Side-chain edits in a minibinder against a transposase

An arginine stands out on a loop of the target, a transposase: the starting binder meets it with acidic side chains and also sets an arginine of its own close by. The rest of the site spans a helical surface, a lysine-bearing strand and nearby loops. The binder has 88 residues, forming an acidic N-terminal loop and three helices. All structures and binding effects here are computed predictions, and none is an experimental measurement.

Target sequence: MRIEDMTIDQLLELNQTICQRIDELQEQETLHALSQLRVGLKVTFEGREGPVLGIVTKINRKSVIVLGEDGRKQYKVSPELLRPLRDVK

Starting binder, the first incumbent: SEEDDEDDGDGEGAQDDRERREARAALRALQAEATAAVKNGRDIRPIRRLLRKAMRLKRKSRRQPRVVRKIIVFIFFLMIAIEKKRNQ

Modelled complex:
Amino acid sequence: MRIEDMTIDQLLELNQTICQRIDELQEQETLHALSQLRVGLKVTFEGREGPVLGIVTKINRKSVIVLGEDGRKQYKVSPELLRPLRDVK
Amino acid sequence: SEEDDEDDGDGEGAQDDRERREARAALRALQAEATAAVKNGRDIRPIRRLLRKAMRLKRKSRRQPRVVRKIIVFIFFLMIAIEKKRNQ
């Protein structure tokens, strides 16, 4: 069935189904992002005042604690927003 | 999943969690309004108002990617509904 053939009620149901599928895919992406992280890994993310560099200090079920490079400020960040700073060659 | 850990972080983490919850609630409210608006005959004005609200919410929620994805789907639905009513 094509979109132009759907009624408004069918489109409402489709929208709910799409949102449910997006939730499932986002959960899979979160689990994948978490699996690539470990305590001690160097990471970066975009903070409110610009890029932040830090080290992962704790990994929770849905979030990651990052200690800023200066050793003073901690951040709670969604894992999909973190970019690992892998080995520098 | 919308589940968060119970751990608190300093700084931006607690504020981001609050903003995410507020954005989800705002989106749910807009979705509820949309159900009534799309069934209200041929009048597209309430749907256009909801579209403007959804676009503002998307900009306000830019740090909440999980919510933004759902807002984009909702915006798409509103645009399709407007087009179908124009073609009736």

Mutant 1. Quick pass on p.Asp17Met: it seems to help predicted binding greatly. On binder helix 1, Asp17 forms a salt bridge with target Lys76, whereas Met17 rests against both Lys76 and Ser63. Elsewhere, binder Arg20 gains a salt bridge to target Glu80, and binder Arg66 pairs with target Glu29 and leans on Glu80. Lysine has a long hydrocarbon stem, so nonpolar packing may serve this spot better than charge pairing. Met17 is carried forward.

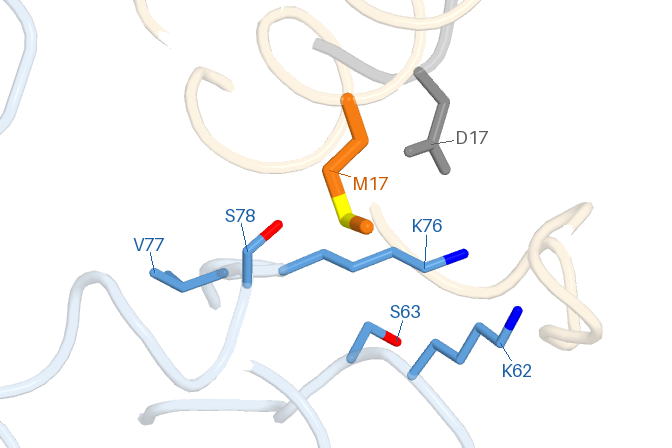
The p.Asp17Met edit, with the old side chain gray, the new one orange, and target residues including Ser63, Lys76 and Ser78 blue. Each close-up shows one of several predicted models, with close polar atoms joined by dashes; only those that persist from model to model count as bonds in the text.

Mutant 2. The p.Asp4Tyr variant is predicted to bind less avidly than the incumbent. Asp4, in the binder's N-terminal loop, pairs with target Arg61, while the tyrosine finds no lasting partner. The cost could come from the lost charge or from fitting a bulky ring into the loop. Asp4 stays.

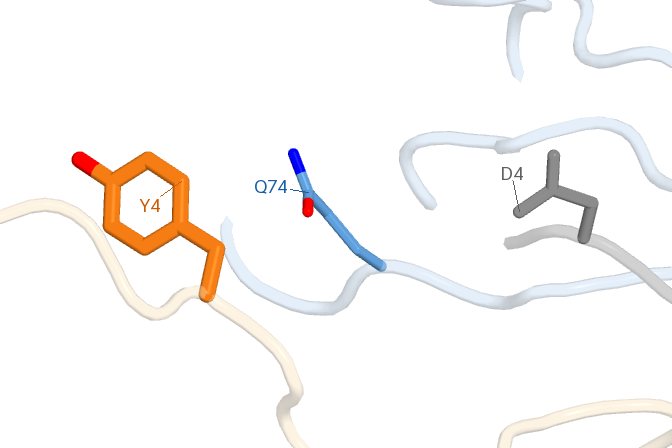
The p.Asp4Tyr edit near target Gln74, with the old binder laid onto the new pose.

Mutant 3. The short version for p.Asp7Glu + p.Ala81Tyr: much worse binding is expected. In the incumbent, loop residue Asp7 only grazes target Lys76, and Ala81 on helix 3 sits against target Ile8. The mutant cannot be placed reliably on the target, so its contacts offer no explanation. Crowding by the tyrosine is plausible, but the edits are not separated. Both are dropped.

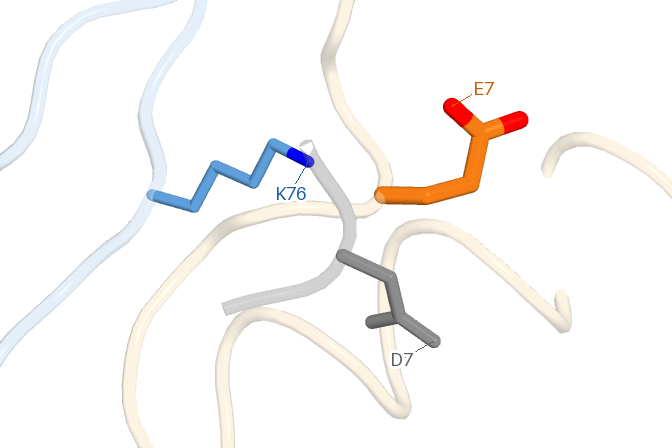
The p.Asp7Glu edit beside target Lys76, with the mutant laid onto the incumbent's pose.

Mutant 4. Entry note: the p.Arg63Glu + p.Phe74Thr variant is modelled to bind far less tightly than the incumbent. Binder Arg63, in a loop, lies against target Arg48 despite their like charges, and Phe74 on binder helix 3 brushes target Asn15. Glutamate looks like a natural partner for Arg48, yet no dependable binding geometry emerges. Threonine may weaken helix 3, or the arginine's packing may matter; neither edit can be blamed alone. The incumbent stands.

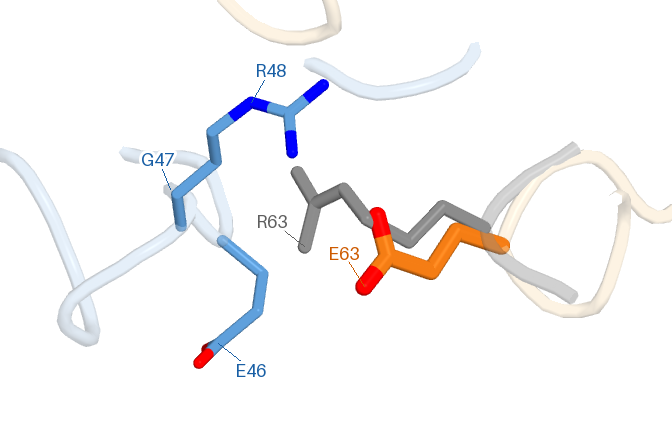
The p.Arg63Glu edit near target Glu46, Gly47 and Arg48, with the mutant laid onto the incumbent's pose.

Mutant 5. The computed outcome of p.Asp8Glu + p.Met17Leu is no real change in binding. Either acid at binder position 8 only skims target Lys76. Leu17 keeps the packing against Lys76 and trades target Ser63 for Ser78, consistent with a position that accepts different nonpolar side chains. Among other shifts, binder Asp5 gains a salt bridge to target Arg61, while binder Glu12 lets go of target Arg48. Neither edit is kept.

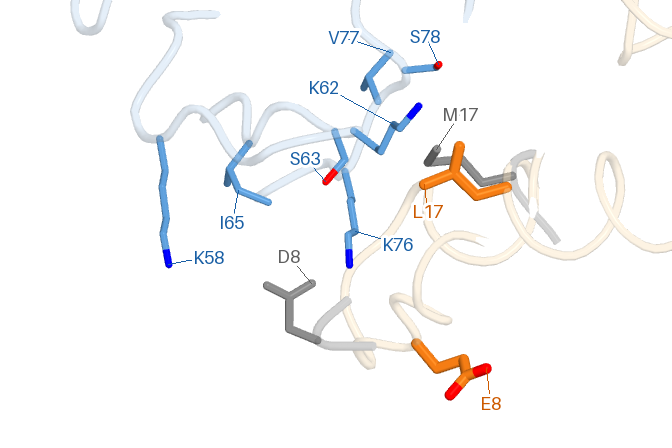
The p.Asp8Glu + p.Met17Leu edits, with target residues including Ser63, Lys76 and Ser78.

Mutant 6. Quick pass on p.Ala81Gly: it seems to hurt predicted binding severely. The binder loses the methyl group that touches target Ile8, and the model no longer settles on a trustworthy complex. Glycine both removes nonpolar surface and loosens helices, and either effect could be responsible. Ala81 stays.

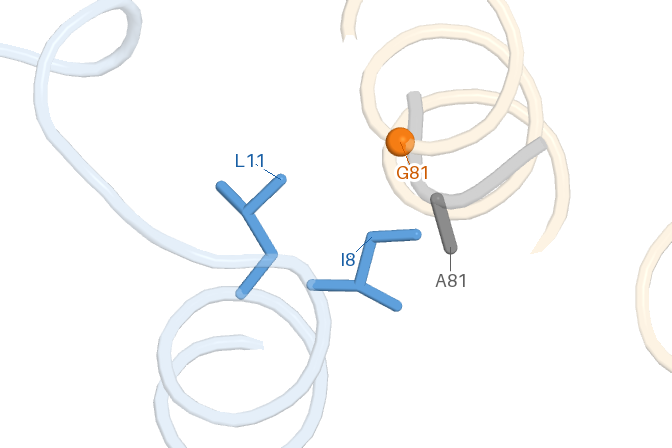
The p.Ala81Gly edit beside target Ile8 and Leu11.

Mutant 7. The p.Val73Met variant is expected to bind less avidly than the incumbent. On binder helix 3, both side chains contact target Ile18, and the backbone of Met73 adds a hydrogen bond to target Asn15. Farther off, binder Glu12 moves from target Arg48 to Lys73 and Gln74, and binder Val38 loses target Leu12. The longer side chain may be nudging the whole binder out of position. Val73 is retained.

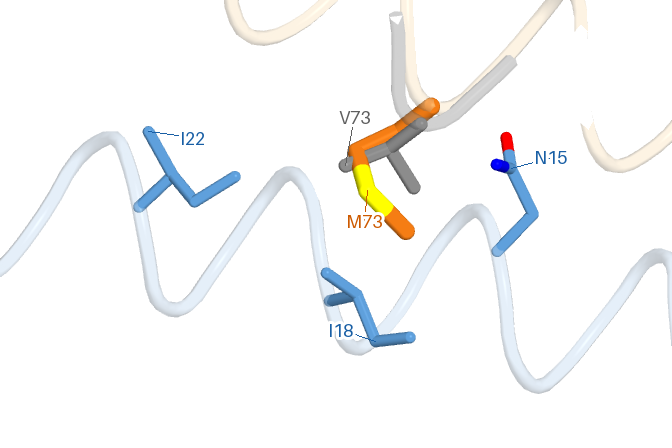
The p.Val73Met edit among target Asn15, Ile18 and Ile22.

Mutant 8. The short version for p.Met17Glu + p.Arg24Ala: worse predicted binding. Both helix 1 positions disengage. Glu17 does not keep methionine's packing against target Ser63 and Lys76, and Ala24 cannot replace arginine's salt bridge to target Asp23. The bridge from binder Arg20 to target Glu80 also goes. This fits a nonpolar preference at position 17, although losing Arg24 could account for the decline too. Both edits are set aside.

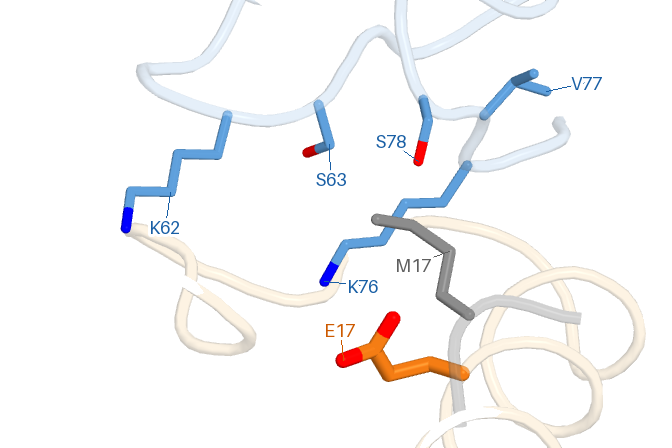
The p.Met17Glu edit, with target residues including Ser63, Lys76 and Ser78.

Mutant 9. Entry note: the p.Val38Ile variant is computed to bind less tightly than the incumbent. Val38 on binder helix 1 touches target Ile8 and Leu12, but isoleucine keeps only Ile8. Binder Lys70 also parts from target Cys19, and binder Lys85 from target Ile8. One extra carbon appears to disturb how the helices seat. Val38 stays.

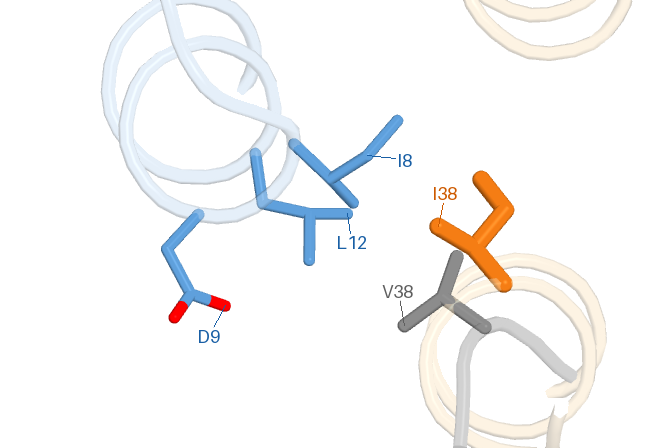
The p.Val38Ile edit near target Ile8, Asp9 and Leu12.

Mutant 10. The outcome of p.Ile80Leu is no real change in predicted binding. Either isomer on binder helix 3 meets target Ile3 and Leu11, although binder Lys84 slips off Leu11 in the mutant. This nonpolar patch seems indifferent to where the side chain branches. The incumbent is unchanged.

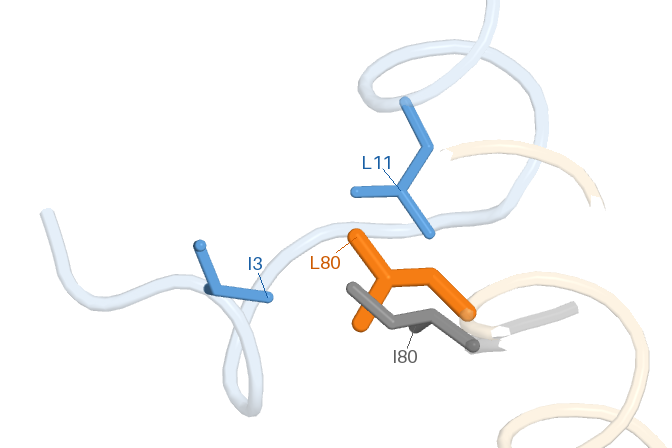
The p.Ile80Leu edit beside target Ile3 and Leu11.

Mutant 11. Quick pass on p.Ala81Ile: it seems binding-neutral in the model. Binder Ile81 keeps alanine's contact with target Ile8 and also reaches Leu12. There is evidently room for more than a methyl group, but the added contact brings no clear benefit. Ala81 remains.

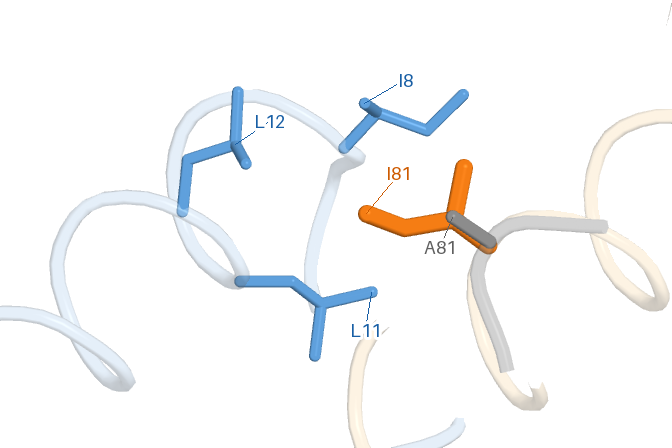
The p.Ala81Ile edit among target Ile8, Leu11 and Leu12.

Mutant 12. The p.Ile47Phe variant is predicted to bind more avidly than the incumbent. Ile47 on binder helix 2 has no persistent contact with the target, whereas the longer phenylalanine reaches target Ile8. Binder Val38 gives up target Ile8 and Leu12, and binder Lys84 gives up Leu11, so the ring's cover of Ile8 presumably outweighs those losses. Phe47 joins Met17 in the incumbent.

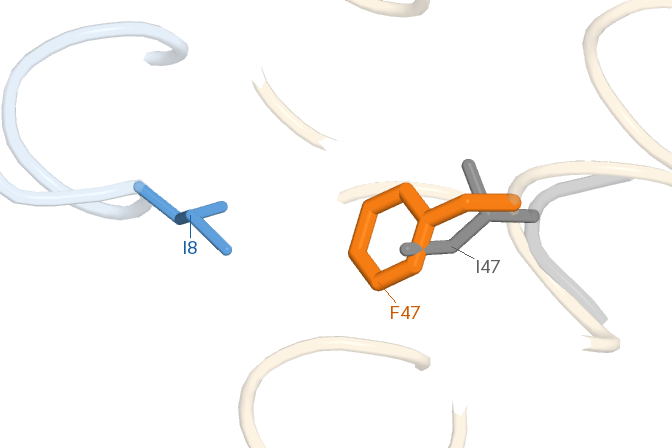
The p.Ile47Phe edit beside target Ile8.

Mutant 13. The short version for p.Asp4Asn: likely no change in modelled binding. Binder Asp4 lies against target Arg61 and forms a salt bridge with it, while the neutral amide makes only glancing contact. The charge thus looks dispensable, which suggests that tyrosine's size or shape is the trouble in mutant 2. Asp4 is kept.

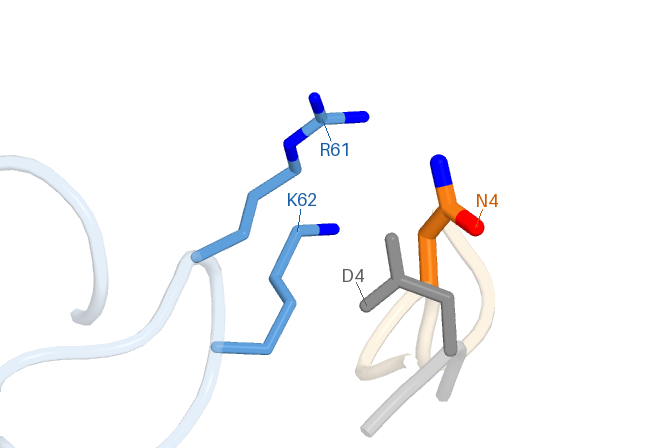
The p.Asp4Asn edit near target Arg61 and Lys62.

Mutant 14. Entry note: the p.Asp5Arg + p.Lys84Asn variant is expected to bind far less tightly than the incumbent. Binder Asp5 touches target Asn60, hydrogen-bonds to the backbone of Arg61 and Lys62, and bonds through its own backbone to Lys76. Arginine holds none of this basic patch. On binder helix 3, Lys84 hydrogen-bonds to the backbone of target Glu4 and Met6, while the shorter asparagine reaches only Met6. Binder Val38 does regain target Ile8. Charge repulsion and lost reach are both possible causes, and neither edit is kept.

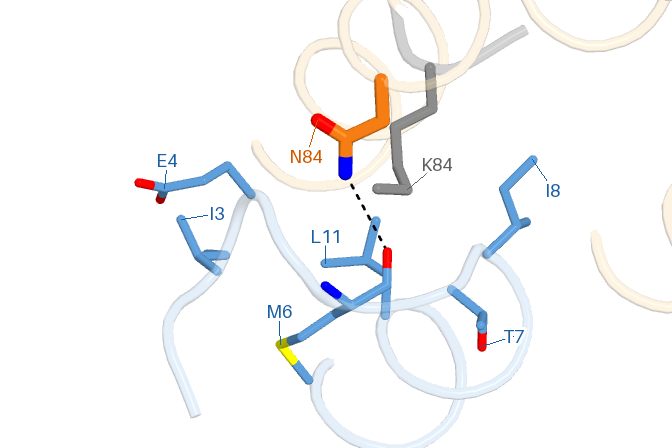
The p.Lys84Asn edit, with target residues including Glu4, Met6 and Ile8.

Mutant 15. The predicted outcome of p.Asp5Pro is no real change in binding. Proline gives up the hydrogen bonds and packing of binder Asp5 at no apparent cost. Losing those contacts is therefore unlikely to explain mutant 14, which leaves Asn84, the positive charge of Arg5, or both as suspects. The incumbent stands.

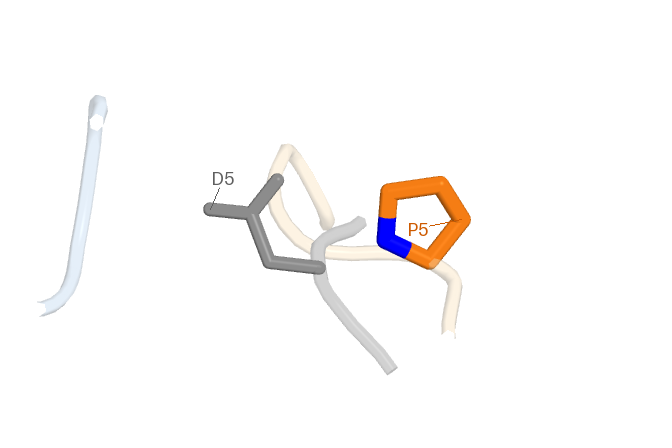
The p.Asp5Pro edit, with the old binder laid onto the new pose and no target residue close enough to draw.

Mutant 16. Quick pass on p.Arg69Ile + p.Ile80Leu: the pair seems to help predicted binding. On binder helix 3, Arg69 hardly reaches target Gln26, whereas Ile69 settles against nonpolar target Ile22. Binder Leu80 keeps target Leu11 but loses Ile3, and binder Lys84 gains packing against target Thr7 and Ile8. Because p.Ile80Leu alone is neutral in mutant 10, Ile69 is the likelier source of the gain, though that comparison predates Phe47. Both edits are carried forward.

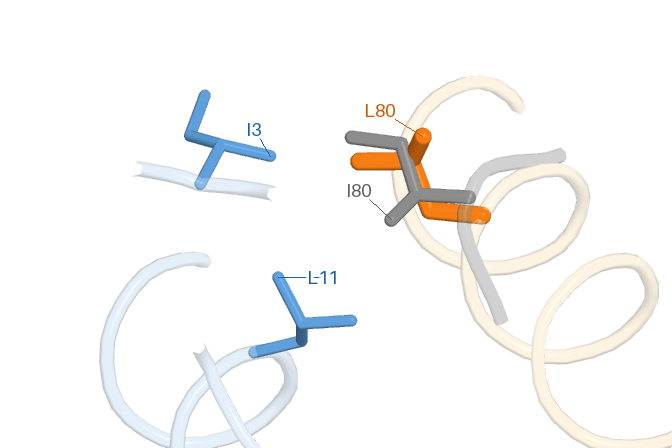
The p.Ile80Leu edit in this pair, with target Ile3 and Leu11.

The best design overall is p.Asp17Met + p.Ile47Phe + p.Arg69Ile + p.Ile80Leu. Its interface is confidently modelled, and it is predicted to bind far better than the start.

Final binder: SEEDDEDDGDGEGAQDMRERREARAALRALQAEATAAVKNGRDIRPFRRLLRKAMRLKRKSRRQPRVVIKIIVFIFFLMLAIEKKRNQ

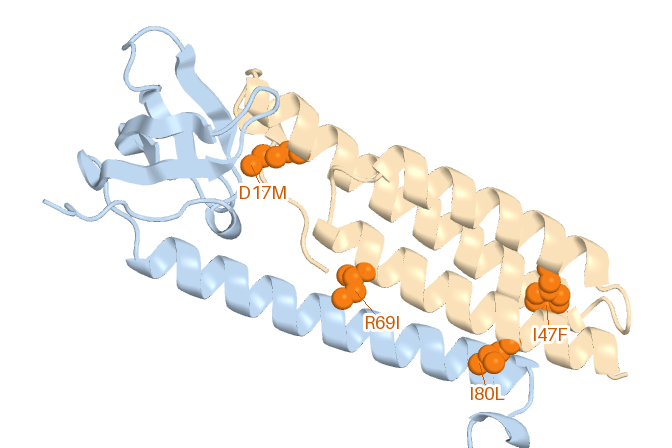
The whole final complex, with the target pale blue, the binder pale orange and the side chains that differ from the start as orange spheres.

For this target, the predictions favor a well-fitted nonpolar face against the helical surface. Binder Ile69, Val73, Phe77, Leu80 and Ala81 line target Ile22, Ile18, Leu14, Leu11 and Ile8, and an aromatic ring at binder position 47 adds cover over Ile8. Position 80 accepts isoleucine or leucine, and position 81 alanine or isoleucine. Beside target Lys76, the predictions favor methionine or leucine at binder position 17 over an acid.

Polar contacts border this face in the final model. Binder Arg20, Arg66 and Lys70 meet the target acids Glu80, Glu29 and Asp23, binder Asp16 and Glu19 pair with target Arg48, and binder Lys84 reaches the target backbone, although none of these is tested alone. The binder's N-terminal loop is more forgiving, tolerating Asn4 or Pro5.

The predictions argue against glycine at binder position 81, tyrosine at 4, and enlarging Val38 to isoleucine or Val73 to methionine. Glu7 with Tyr81, Glu63 with Thr74, Glu17 with Ala24, and Arg5 with Asn84 are disfavored as pairs, with each edit's share unresolved.